Shaping a nanobody against human spectrin SPTBN5

A surface of strands and loops poses a mixed chemical problem: a binder must cover greasy side chains while replacing the hydrogen bonds that nearby polar groups make with water. Here that surface belongs to human spectrin beta chain, non-erythrocytic 5 (SPTBN5).

Target: TPTMEGSLEFKQHLLPGGRQPSSSSWDSCRGNLQGSSLSLFLDERMAAEKVASIALLDLTGARCERLRGRHGRKHTFSLRLTSGAEILFAAPSEEQAESWWRALGSTAA

Starting nanobody: DVQLVESGGGLVQPGGSLRLSCAASGFRFNTYAVGWFRQAPGKEREFIGGISWKGMTSYYAVSVKGRFTISRDNSKNTLYLQMNSLRPEDTAVYYCAAKVNFAWELPTEYDYWGQGTLVTVSS

Predicted structure:
């Protein structure tokens, strides 16, 4: 049973190594937090079947920060991985953003 | 069977343009990030650029930024490379490759590779 799951929008703000992408836009996914890993799936069906995740993010040493509506979305938080990658997330509501932020913060050491 | 098949290579004069295609089959193309690589004779394979699952994030090597554009059409399972302002040093075999997750530049991280298409830029 996952620690947290739900619909999210995400945007790859920095690539591994801290490099900026040439372009990046918001995309949608279904997030699934289990243990120290956050899996992103294209949709709810793939998340339920746990098939063909589009990303698997190791949260060990990650930093998670609330972003109070930056980057064109209201209910946002960021996840900075030890690889130097930074992914921005937006939840459907402020309550869900807080829940994600707390869950990710307690997982990241 | 997983396949990536490049096409569109050929001979072109300096300053010219080419559009390469990469047709994918046998896997869920829309869950993979995809990239283009090239290899000139006697050189190591070079990452040129990559594009995420739905095309929402892209990244280009400095050597091609501003001249090459990567795009994808997930409804046709096809990746494209538009090459403009071609130079003789762009001569190489061009490969498309696919992977899950975010990292794009390391060839050892790619799961699937095409067999390549030759591009020759010469007077």
């Amino acid at each position: 049973t996952p620690t947290m799951e739900g619909s999210l929008e995400f945007k790859q703000h920095l690539l591994p190594g801290g490099r900026q992408p040439s372009s990046s836009s918001w995309d949608s996914c279904r997030g699934n937090l289990q243990g120290s890993s956050l899996s992103l799936f294209l949709d709810e069906r793939m998340a339920a079947e746990k098939v063909a995740s589009i990303a698997l993010l190791d949260l060990t040493g990650a930093r998670c920060e609330r972003l109070r509506g930056r980057h064109g979305r209201k209910h946002t938080f960021s996840l900075r991985l030890t690889s130097g990658a930074e992914i921005l997330f937006a939840a459907p509501s402020e309550e869900q953003a807080e829940s994600w932020w707390r869950a990710l913060g307690s997982t990241a050491a | 069977d997983v396949q990536l098949v490049e096409s569109g290579g050929g001979l072109v004069q300096p300053g010219g343009s080419l559009r390469l295609s990469c047709a994918a089959s046998g896997f869920r193309f829309n869950t993979y990030a995809v990239g283009w690589f090239r290899q000139a004779p006697g050189k190591e394979r070079e990452f040129i650029g990559g594009i995420s699952w739905k095309g929402m994030t892209s990244y280009y090597a400095v050597s091609v930024k501003g001249r090459f554009t990567i795009s994808r059409d997930n409804s046709k399972n096809t990746l494209y490379l538009q090459m403009n302002s071609l130079r003789p040093e762009d001569t190489a075999v061009y490969y498309c490759a696919a992977k899950v997750n975010f990292a794009w530049e390391l060839p050892t991280e790619y799961d699937y590779w095409g067999q390549g298409t030759l591009v020759t830029v010469s007077s």

All structures and binding outcomes are computed rather than measured. Numbering runs sequentially along each chain, not by an antibody scheme. Each design mutates the best binder so far, called the parent.

1. The first design carries V100N and N101Y in CDR3. Binder Val100 grazes target Ser53, while binder Asn101 hydrogen-bonds to the backbones of target Ile54 and Leu56. The pair renders the binder about as sticky as before in the prediction, so the parent stays. The tyrosine trades both bonds for one to target Gln12, and new contacts from binder Arg28 may help offset the loss.

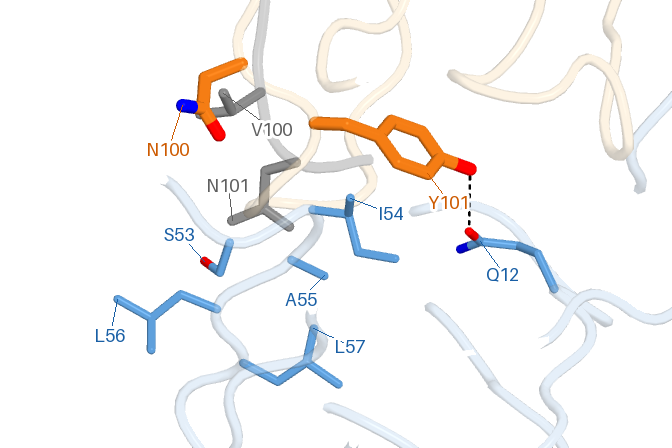
V100N and N101Y near target Gln12, Ser53 and Ile54, with old side chains gray, new ones orange and target residues blue. Only one of the repeated predictions is pictured each time, with dashes for its possible hydrogen bonds; the discussion ignores those that don't recur across predictions.

2. S58T alters a CDR2 residue whose backbone pairs with target Ser22 and Ser23; V100T replaces the valine beside target Ser53. Together they are a predicted improvement, and this design becomes the parent. The pairing persists, binder Thr100 also brushes target Ile54, and binder Phe102 reaches target Leu40. Threonine's preference for extended backbones may steady CDR2, though neither mutation is tested alone.

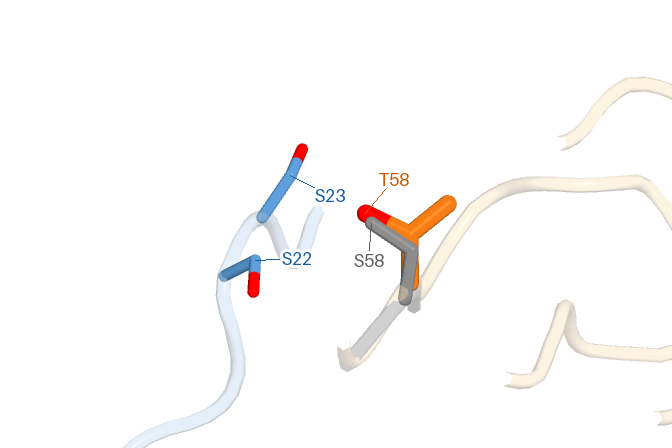
S58T beside target Ser22 and Ser23.

3. Next come N30M, at a CDR1 position skimming target Leu42, and N101Q, where asparagine contacts target Ile54, Ala55 and Leu56. The predicted outcome is a decline, and the parent stands. Methionine settles against target Leu42, but glutamine keeps only the bond to target Leu56. Its extra methylene may pull the two backbones out of alignment.

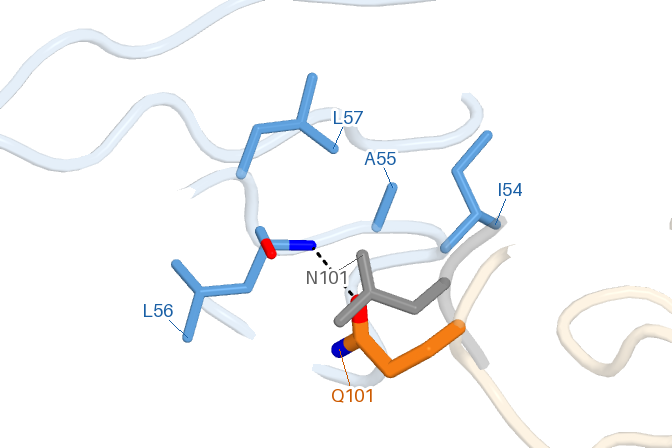
N101Q beside target Ile54 through Leu57.

4. This design combines M56N, N101W and F102L. Binder Met56 lies on target Ser25 and Asp27, the asparagine bonds to target Ile54 and Leu56, and binder Phe102 nestles among target Phe10, Gln12, Leu40, Ala55, Leu57 and Ile87. The mutations render the modelled binder far less sticky and are dropped. The leucine reaches only target Leu57, and the tryptophan loses both bonds, although binder Asn56 adds bonds to target Ser25. An underfilled hydrophobic pocket is one plausible cause.

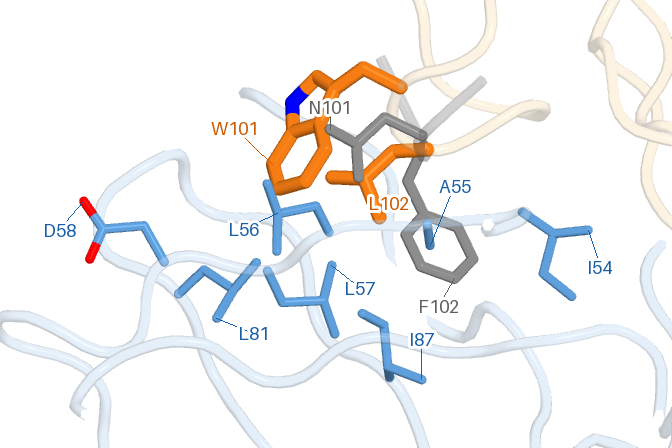
F102L and N101W near target Ala55, Leu56, Leu57 and Ile87.

5. T31L replaces a threonine resting on target Leu42 and Ala52, and N101A shortens the asparagine bonded to target Ile54 and Leu56. Introduced together, they are a predicted setback, leaving the parent in place. Leucine contacts target Leu42, Met46 and Ile54, while alanine finds no stable partner. The new packing apparently cannot repay the lost hydrogen bonds.

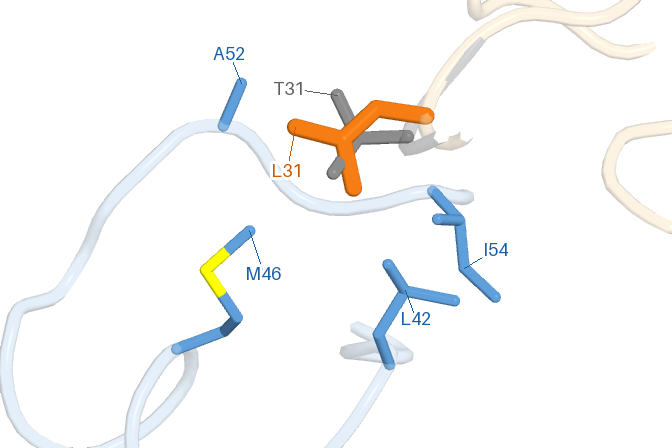
T31L among target Leu42, Met46, Ala52 and Ile54.

6. The mutations are R28I, N30R and N101G, whose old residues respectively lean on target Met46, graze target Leu42 and contact target Ile54 through Leu56. The computed outcome is a large improvement, giving a new parent. Binder Ile28 makes only faint contact, but binder Arg30 packs against target Leu42, and glycine retains the backbone bond to target Ile54. Glycine may allow that close approach with less strain, though the credit cannot be divided.

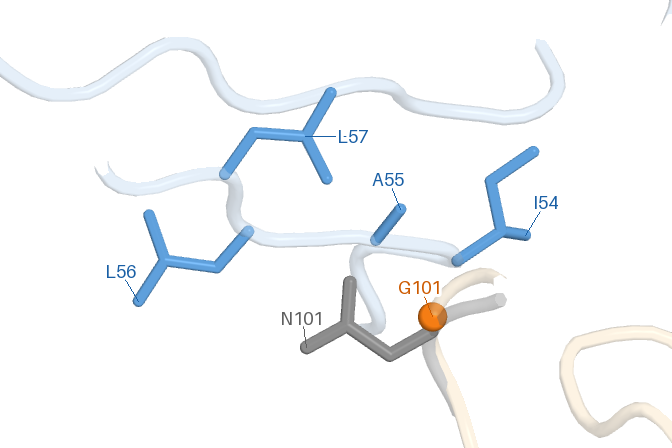
N101G alongside target Ile54 through Leu57.

7. K54I removes a lysine that forms a salt bridge with target Asp27 and a hydrogen bond with target Ser28; M56R replaces the methionine on target Ser25 and Asp27. They render the binder far less sticky in the prediction, and neither is kept. Isoleucine merely touches target Asp27, while arginine takes over the salt bridge. A relocated charge seems a poor substitute for the lysine's particular geometry.

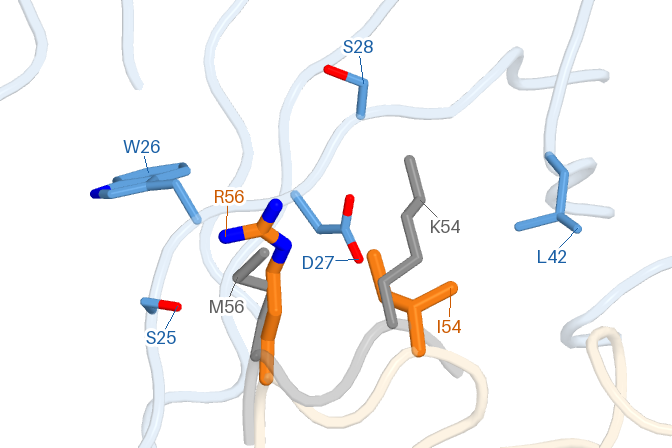
K54I and M56R near target Ser25, Asp27 and Ser28.

8. R30N shortens the residue on target Leu42, and G101D replaces the glycine bonded to target Ile54. In this binder they are a large predicted setback, so the parent remains. No reliable bound arrangement emerges, leaving no contacts to explain the result. Placing a carboxylate near the target backbone could be costly.

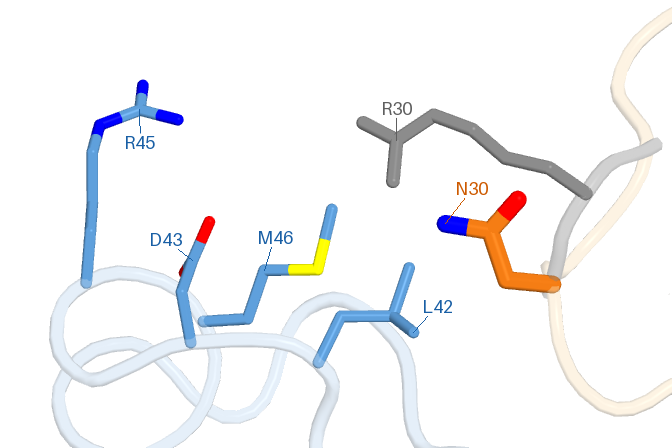
R30N near target Leu42, Asp43, Arg45 and Met46.

9. R30N, beside target Leu42, now accompanies K54W, which replaces the lysine bonded to target Asp27 and Ser28. The expected outcome is a steep decline, and both are discarded. The binder's placement is again too uncertain to interpret. Since earlier parents tolerate Asn30, losing the lysine is a reasonable suspect.

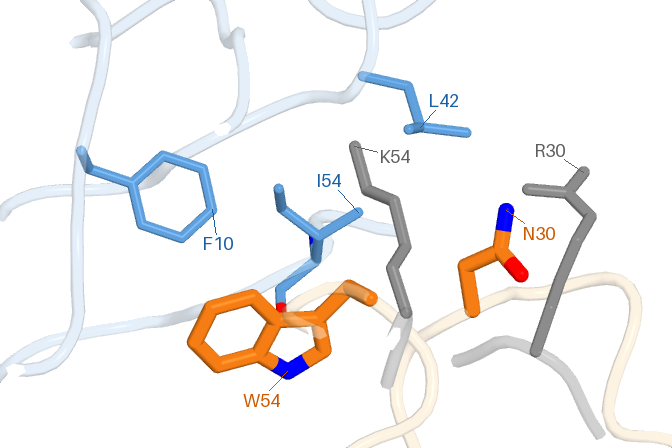
K54W and R30N near target Phe10, Leu42 and Ile54, with the old binder laid onto the new pose.

10. W53M replaces a tryptophan spanning target Phe10 and Ile54, and M56Q the methionine on target Ser25 and Asp27. The pair leaves the modelled binder far less sticky and is not retained. Binder Met53 reaches only target Ile54, while glutamine keeps the backbone bond to target Ser25 but loses the packing. A thin, flexible chain probably covers this patch less well than a broad ring.

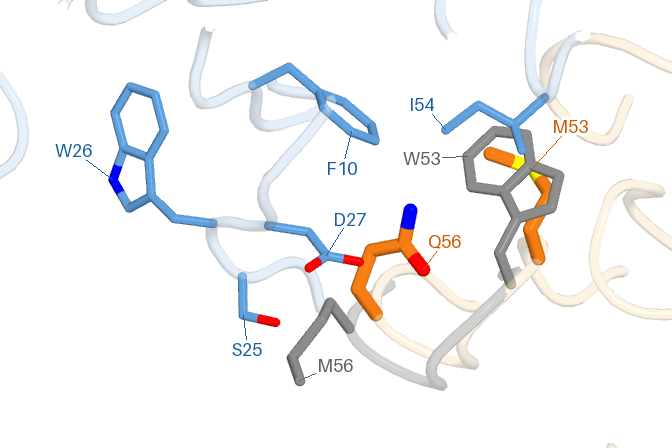
W53M and M56Q near target Phe10, Ser25, Asp27 and Ile54.

11. T31S trims a threonine touching target Leu42, Met46 and Ala52, while M56K changes the methionine on target Ser25 and Asp27. Together they are a slight predicted improvement, and both carry forward. Serine packs against target Ala52 and bonds to its backbone; binder Lys56 gains another bond to target Ser25 through its own backbone. These bonds may explain the gain, perhaps helped by positive charge near target Asp27, although no new salt bridge forms.

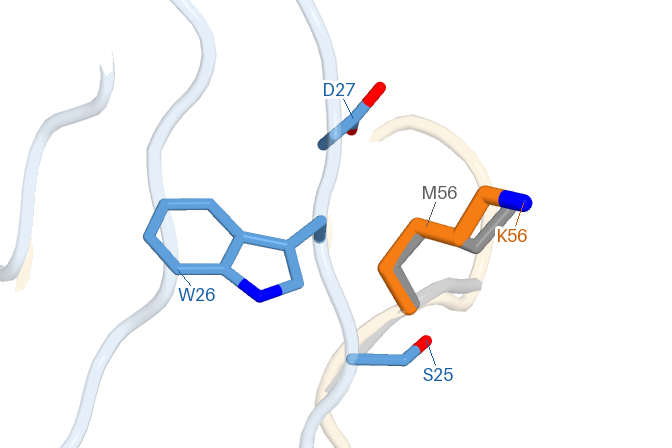
M56K beside target Ser25, Trp26 and Asp27.

12. K54Y replaces the lysine bonded to target Asp27 and Ser28, and W104D a CDR3 tryptophan that bonds to target Gln12 and covers target Leu15. The computed outcome is a large decline, so the parent holds. Tyrosine rests on target Asp27 and Leu42 without a salt bridge, and aspartate touches target Pro16 instead of the old partners. Losses in either loop could be responsible.

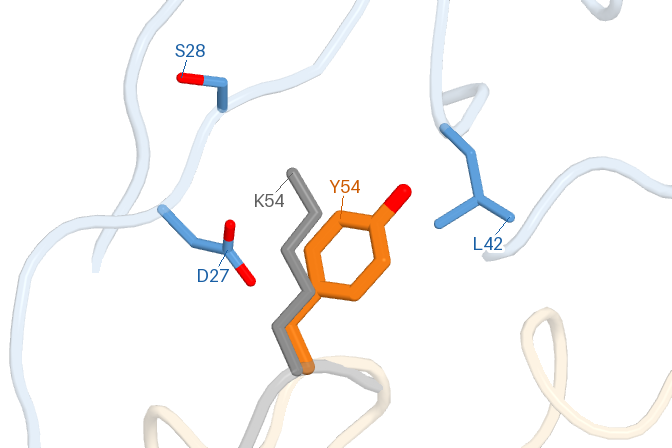
K54Y near target Asp27, Ser28 and Leu42.

13. R30W replaces an arginine lying on target Leu42 near the like-charged target Arg45; W53V replaces the ring on target Phe10 and Ile54. They render the binder far less sticky in the prediction and are set aside. Binder Trp30 spreads over target Leu42, Met46 and Ala52, but valine misses target Phe10. As in design 10, uncovering that phenylalanine may matter, even with extra packing elsewhere.

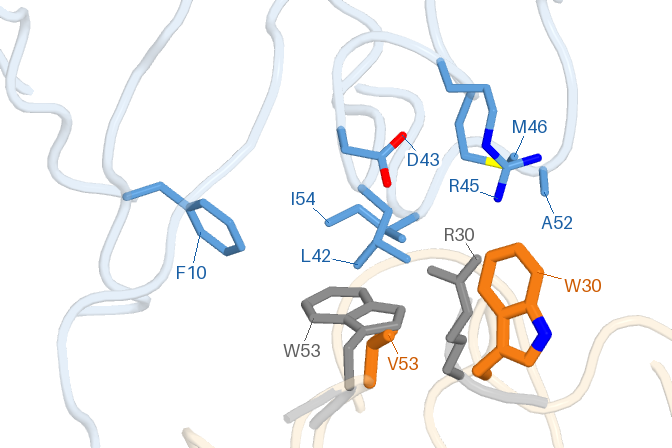
R30W and W53V near target Phe10, Leu42, Arg45, Met46 and Ile54.

14. T58L changes the residue paired with target Ser22 and Ser23, and Y59H the ring on target Leu15 and Pro21. They are a roughly neutral change for predicted binding, and the parent is kept. Both sets of contacts survive, probably because the pairing uses backbone atoms and histidine still supplies a flat ring.

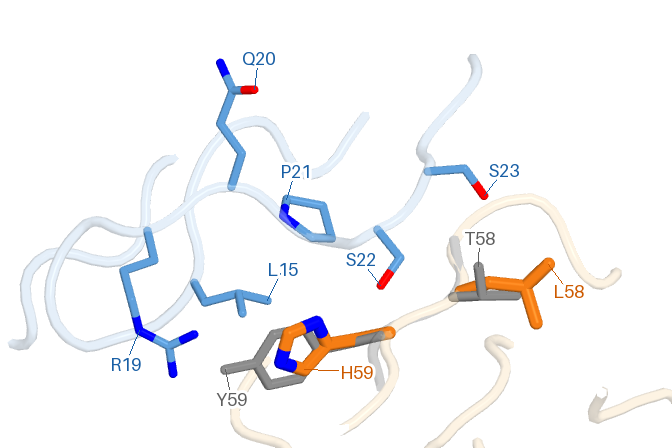
T58L and Y59H near target Leu15, Pro21, Ser22 and Ser23.

Design 11 is the best overall, with a confidently modelled interface and far better predicted binding than the start. It carries R28I, N30R, T31S, M56K, S58T, V100T and N101G.

Final nanobody: DVQLVESGGGLVQPGGSLRLSCAASGFIFRSYAVGWFRQAPGKEREFIGGISWKGKTTYYAVSVKGRFTISRDNSKNTLYLQMNSLRPEDTAVYYCAAKTGFAWELPTEYDYWGQGTLVTVSS

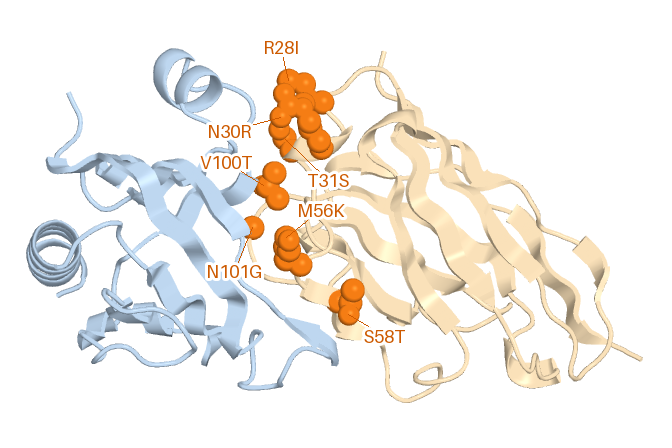
The final complex, with the target pale blue, the binder pale orange and side chains that differ from the start as orange spheres.

The predictions favor a binder that joins backbone pairing to aromatic packing. Binder positions 56 and 58 pair with target Ser25, Ser22 and Ser23, and binder position 101, best as glycine in these combinations, pairs with target Ile54. Binder Trp53 covers target Phe10 and Ile54, binder Phe102 fills the pocket around target Leu57 and Ile87, and binder Trp104 meets target Gln12 and Leu15. Binder Lys54 supplies the charge for target Asp27.

Around this core, the favored binder has Arg30, Ser31, Lys56 and Thr100, while positions 58 and 59 allow some variety. Although the mutations are always tested in groups, the predictions argue against replacing binder Lys54, shrinking the rings at 53, 102 or 104, or putting an acid at 101.